How does a binder grip a surface made mostly of beta strands, where small alanines, serines and threonines lie among histidines and aromatic rings? It must cover the greasy patches without stranding polar groups. Our target is a Pseudomonas protein containing the C-lobe/N-lobe beta barrel domain of transferrin-binding protein B, and our 75-residue minibinder faces it with five strands. All structures and binding outcomes here are predicted by a model, not measured in an assay.

The target: MSSINGTYVSYNSDAKLVVTDGNDSNGSFGGQLTQAGVNYNVTGHYHFQNSTGQPTIIAFTGYNDGHGYVTFAAFSPDHNYGKLRASGSRTTFDGQVVGLGGEFVKQ

The starting binder, our first working design: DDDNFKLKREYKTDDMYSMILESEDGVYVIEMIKLGDQIVVILSYIKDNEISQLIITSDATDFDEALKEVFELIN

The two are predicted to dock like this:
Amino acid sequence: MSSINGTYVSYNSDAKLVVTDGNDSNGSFGGQLTQAGVNYNVTGHYHFQNSTGQPTIIAFTGYNDGHGYVTFAAFSPDHNYGKLRASGSRTTFDGQVVGLGGEFVKQ
Amino acid sequence: DDDNFKLKREYKTDDMYSMILESEDGVYVIEMIKLGDQIVVILSYIKDNEISQLIITSDATDFDEALKEVFELIN
């Protein structure tokens, strides 16, 4: 029932984030990230800052048992989640880390 | 005074750790991945509509040890 739920697309990181099960009481969510054709199971959390106009802070991690991990930190400049400005990484099981940036736009 | 942090969110599994940590004028997001005998740390700082990020590979044996290293960097 949270407004964070939905589908977000980032063209510059070749990624699609589907957020489900957002819970405004504890700031948790689940979902899936498809990045460069690989689907990751996502767990995330978000924090409402107490001042009007402060962005919501978002962190999520994703796992694929054949490809490794993704991590993202992001913020939403307002509480409507129209855009998320994000920075993240893909970490392979052999420890290689590739930076991912992006702006996720809610569909 | 200027190292006052407030833990806002925390999530931990056997191989992943995530934390949102509020500071005086910005927010840290700390994400960790345990890979064999190493921990990959992705440290993000969000302030003034910007994200800066630092990636660290640590020889720490658990997330608590790696987190101590992170706190040394951000204090």

Q: Is isoleucine 42 to phenylalanine, on the binder's fourth strand, a gain or a loss?

A: A predicted gain. Isoleucine only grazes target Thr71 and Ser89, whereas the ring rests against both. These short side chains probably leave room that a broad, flat group can fill. This mutant becomes the working design.

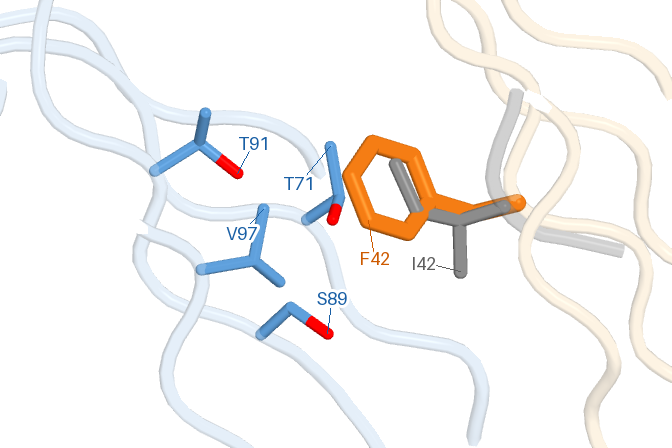
Isoleucine 42 to phenylalanine near target Thr71 and Ser89, with the old side chain gray, the new one orange and target residues blue. Dashes in these pictures mark polar contacts in a single prediction; the discussion ignores those that don't recur across predictions.

Q: Does isoleucine 51 to phenylalanine, on the fifth strand, help or harm?

A: It harms predicted binding badly. Ile51 lies against target Phe75, Ala86 and Ser87, but the model cannot place the mutant reliably, so we have no new contacts to read. Perhaps this spot is too tight for a ring. We keep isoleucine.

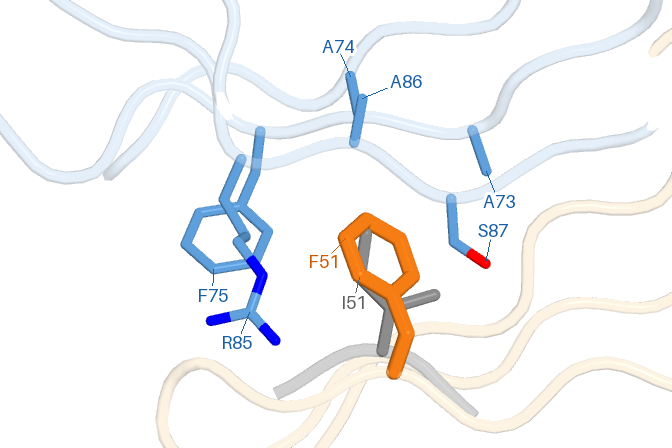
Isoleucine 51 to phenylalanine near target Phe75, Ala86 and Ser87.

Q: What's the verdict on aspartate 15 to methionine, isoleucine 20 to phenylalanine, glutamate 22 to alanine and glutamate 50 to proline?

A: Unfavorable, with much weaker predicted binding. On the second strand, Phe20 keeps isoleucine's contacts and adds target Ile58, but Ala22 loses the hydrogen bond to target His47. Positions 15 and 50 hardly meet the target, though proline may distort the fifth strand. We cannot single out a cause, and we keep none of them.

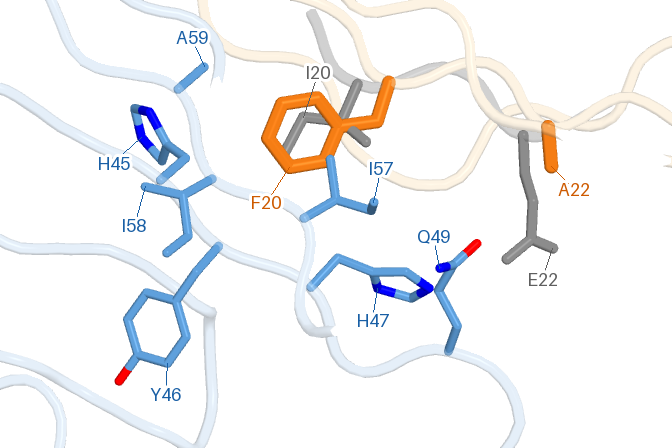
Isoleucine 20 to phenylalanine and glutamate 22 to alanine near target His45, His47 and Ile57.

Q: Would you call methionine 16 to tyrosine a gain or a loss?

A: A large loss, as modelled. On the second strand, methionine touches target Tyr63 and Tyr69; tyrosine trades both for Thr61, and binder Ile20 slips off target His45 and Ala59. The rigid ring may nudge the strand out of place. Methionine stays.

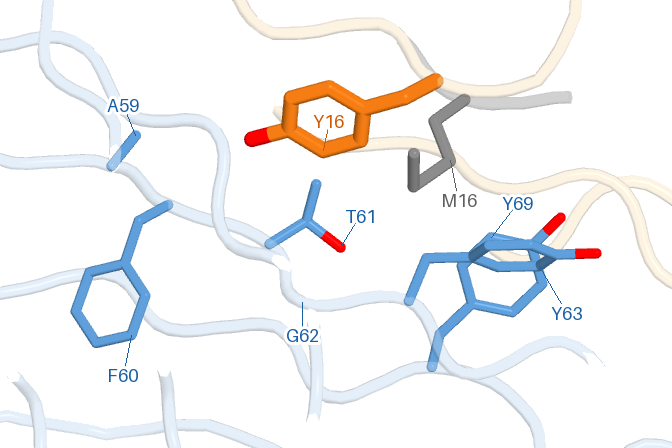
Methionine 16 to tyrosine near target Thr61, Tyr63 and Tyr69.

Q: Tell me, do lysine 8 to leucine, methionine 16 to valine and leucine 35 to isoleucine help or harm?

A: They help, by prediction. Leu8, on the first strand, meets target His47 as lysine does, but without a charge. Val16 contacts target Thr61 and Tyr69, letting go of Tyr63, while Ile35 on the third strand adds Tyr69 to the existing contacts with Thr91 and Phe93. Valine and isoleucine favor strands, which may contribute. The three share the credit and all enter the working design.

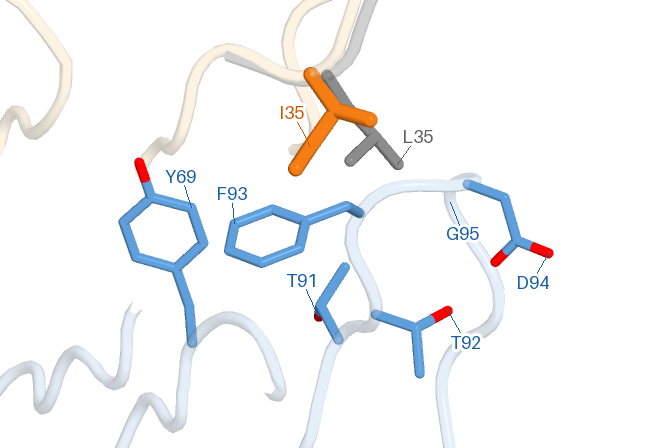
Leucine 35 to isoleucine near target Tyr69, Thr91 and Phe93.

Q: And the verdict on valine 27 to tyrosine, on the third strand?

A: Neutral, with computed binding about unchanged. Tyrosine keeps valine's contact with target Ile57, reaches Pro55, and hydrogen bonds to Gln49 and Gln54. The new bonds may merely replace bonds to water. Valine stays.

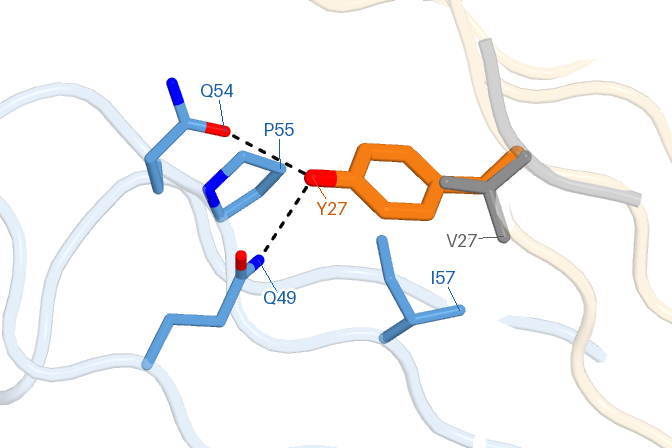
Valine 27 to tyrosine near target Gln49, Gln54, Pro55 and Ile57.

Q: Gain or loss for arginine 9 to serine, aspartate 15 to lysine, asparagine 49 to methionine and glutamine 53 to arginine?

A: A gain, the model suggests. On the fifth strand, Gln53 only brushes the target, whereas Arg53 hydrogen bonds to the backbone of target Thr71 and Ser87 and the side chains of Thr71 and Ser89. Its long reach and several donors seem suited to this oxygen-rich patch.

In a binder loop, Met49 gives up a backbone bond to target Arg85 but covers Pro77 as well as Phe75. Ser9 exchanges arginine's bonds to the backbone of target Asn26 and Tyr46 for one to His45, and Lys15 stays peripheral. No edit is isolated, and all four join the working design.

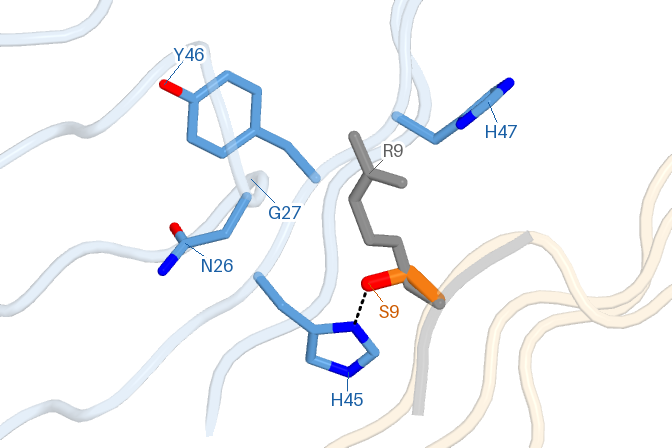
Arginine 9 to serine near target Asn26, His45 and Tyr46.

Q: Do leucine 8 to glutamine, isoleucine 20 to glutamate, isoleucine 35 to arginine and glutamate 50 to methionine help or harm?

A: They do heavy harm to predicted binding. Glu20 loses target His45 and Tyr46, retaining only Ile57, and Arg35 abandons target Tyr69, Thr91 and Phe93 for a backbone bond to Gly95. Gln8 adds a bond to target His47, and Met50 makes little contact. Putting charges at two hydrophobic contacts is the likely trouble. We discard the set.

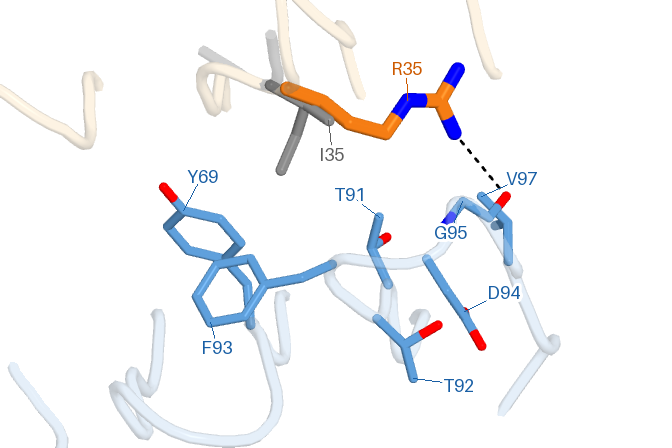
Isoleucine 35 to arginine near target Tyr69, Thr91, Phe93 and Gly95.

Q: How do you judge glutamate 22 to alanine, glutamate 50 to aspartate, isoleucine 51 to valine and arginine 53 to proline?

A: Unfavorable, with weaker binding expected. Pro53 has no donor and loses all of arginine's hydrogen bonds. Val51 leaves target Ala73 and Phe75, touching Arg85 and Ser87, and Ala22 drops the bond glutamate now makes to target Gln49. A new salt bridge from Asp50 to target Arg85 apparently cannot compensate. The working design stands.

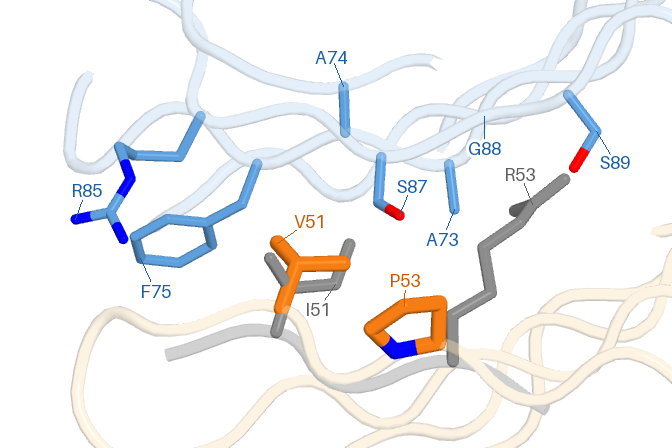
Arginine 53 to proline and isoleucine 51 to valine near target Phe75, Ser87 and Ser89.

Q: Are glutamate 22 to histidine, phenylalanine 42 to tryptophan, glutamate 50 to lysine and arginine 53 to tyrosine a gain or a loss?

A: A steep predicted loss. Trp42 still covers target Thr71 and Ser89, but Tyr53 merely skims Ser87 and His22 loses the bond to target Gln49. Lys50 remains marginal. The missing hydrogen bonds may matter, as may tryptophan's bulk. Nothing carries forward.

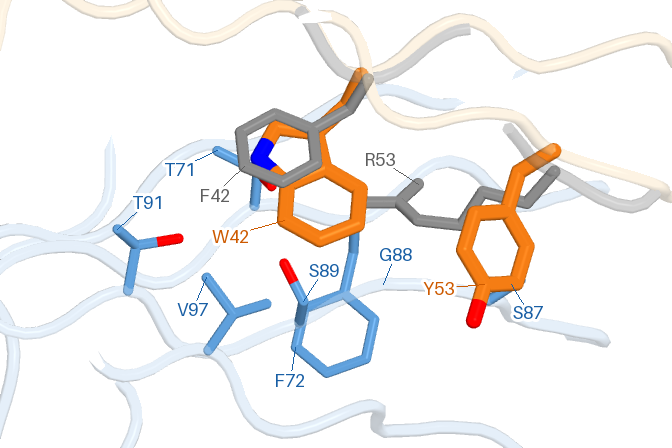
Phenylalanine 42 to tryptophan and arginine 53 to tyrosine near target Thr71, Ser87 and Ser89.

Q: Does isoleucine 20 to leucine help or harm?

A: Neither, really, in the model. Both isomers sit against target His45, Tyr46 and Ile57, so this patch seems indifferent to where the chain branches. Isoleucine stays.

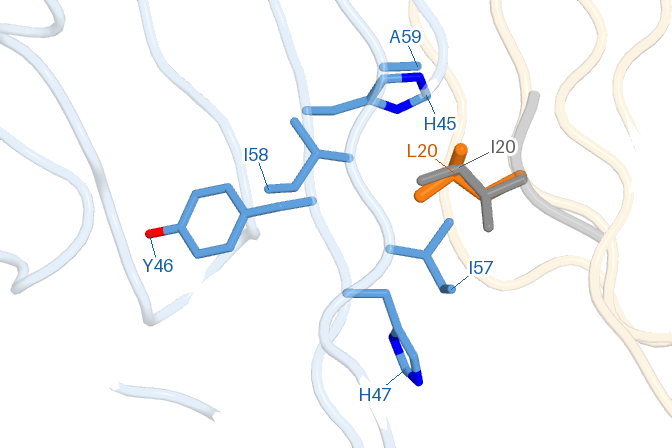
Isoleucine 20 to leucine near target His45, Tyr46 and Ile57.

Q: What's the verdict on phenylalanine 42 to asparagine, isoleucine 46 to glutamate and isoleucine 51 to serine?

A: Unfavorable: predicted binding weakens. Asn42 exchanges target Thr71 and Ser89 for Gly88. Glu46, on the fourth strand, loses target Ile57, and Ser51 loses Ala73, Phe75 and Ser87. Both gain polar links to target Arg85, which seem a poor trade for the nonpolar cover. We take none forward.

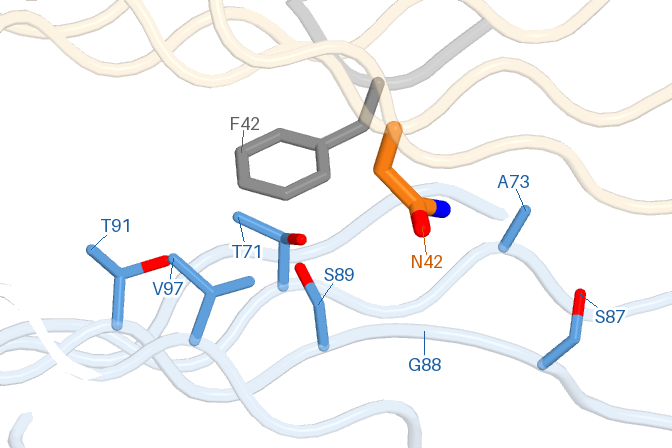
Phenylalanine 42 to asparagine near target Thr71, Gly88 and Ser89.

Q: In your view, is glutamate 31 to glutamine, on the third strand, a gain or a loss?

A: Seemingly a wash, as computed. Glutamine keeps the bond to the backbone of target Phe72 and adds one to that of Phe60, but loses contact with Thr71. The charge appears dispensable. Glutamate stays.

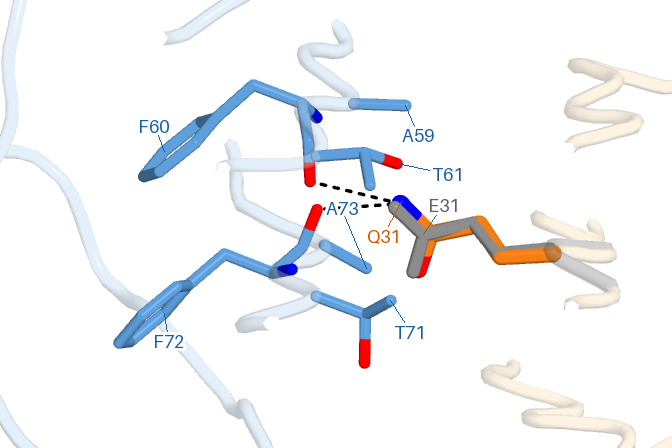
Glutamate 31 to glutamine near target Phe60, Thr71 and Phe72.

Q: Does methionine 19 to aspartate, on the second strand, help or harm?

A: Neither, by prediction. Each scarcely reaches target His45, which may be why so different a side chain matters so little at the interface. We keep methionine.

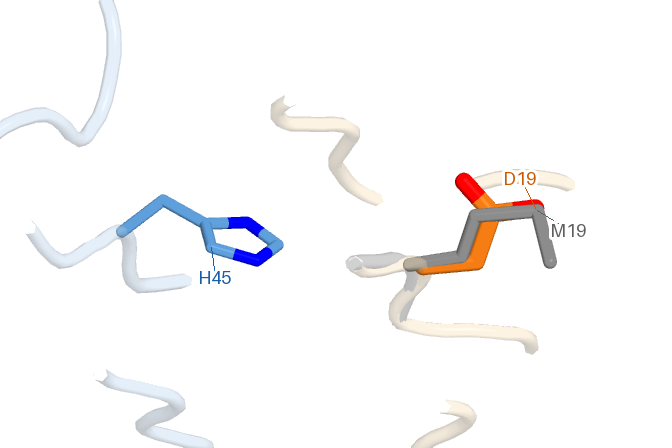
Methionine 19 to aspartate near target His45.

Q: Your verdict on phenylalanine 42 to isoleucine?

A: Unfavorable, with weaker modelled binding. Isoleucine holds target Thr71 but misses Ser89, and binder Glu31 loses its bond to target Phe72. This reverses our first edit in a changed background and again points to the ring's reach. Phenylalanine stays.

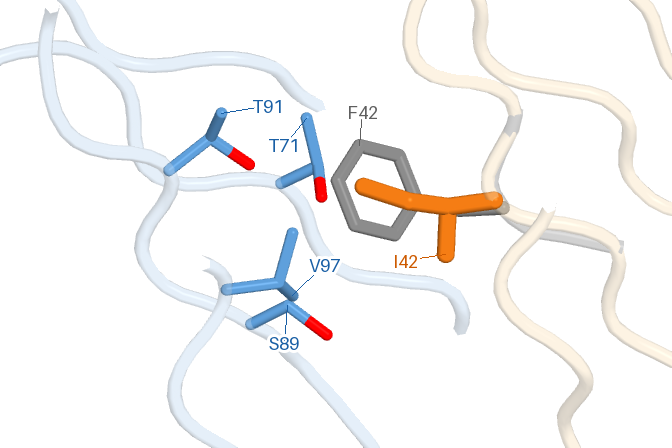
Phenylalanine 42 to isoleucine near target Thr71 and Ser89.

Q: Gain or loss for serine 9 to threonine, glutamate 31 to alanine, phenylalanine 42 to tyrosine and glutamate 50 to glutamine?

A: A large predicted loss. Tyr42 keeps the ring's contacts and adds a hydrogen bond to target Thr91, but Thr9 no longer bonds to target His45, nor Ala31 to Phe72. Gln50 hardly engages. The lost bonds are plausible causes, though we cannot clear the tyrosine. The working design stands.

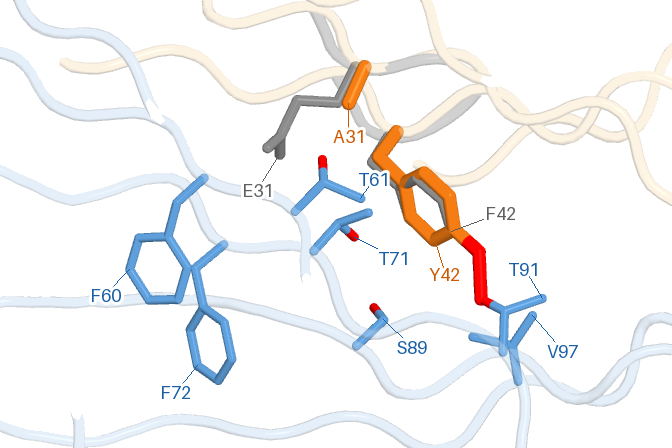
Phenylalanine 42 to tyrosine and glutamate 31 to alanine near target Thr71, Phe72 and Thr91.

The best design is therefore the seventh mutant, which includes the edits of the first and fifth. It is predicted to bind far better than the start, with a confidently modelled interface.

Its sequence: DDDNFKLLSEYKTDKVYSMILESEDGVYVIEMIKIGDQIVVFLSYIKDMEISRLIITSDATDFDEALKEVFELIN

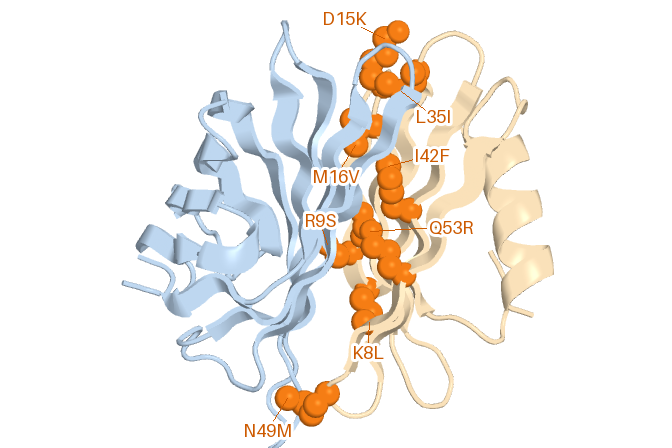
The final complex, with the target pale blue, the binder pale orange and side chains that differ from the start as orange spheres.

So what does this target want? The predictions favor phenylalanine at binder position 42, over target Thr71 and Ser89, the one gain shown in isolation. They favor aliphatic side chains elsewhere: isoleucine or leucine at 20 against target His45, Tyr46 and Ile57, and isoleucine at 51 against Ala73, Phe75 and Ser87. With evidence only from grouped edits, they also favor binder Val16 and Ile35 around target Tyr69, and binder Ile46 and Met49 around target Phe75.

Among polar contacts, they favor glutamate or glutamine at binder position 31, reaching the target backbone, and, again from grouped edits, arginine at 53 for target Thr71, Ser87 and Ser89 and serine at 9 for target His45. They argue against tyrosine at 16 and phenylalanine at 51 and, less directly, against strand prolines and charges at 20, 35 or 46. Extra hydrogen bonds or salt bridges bring no predicted reward in the mutants that sacrifice hydrophobic packing.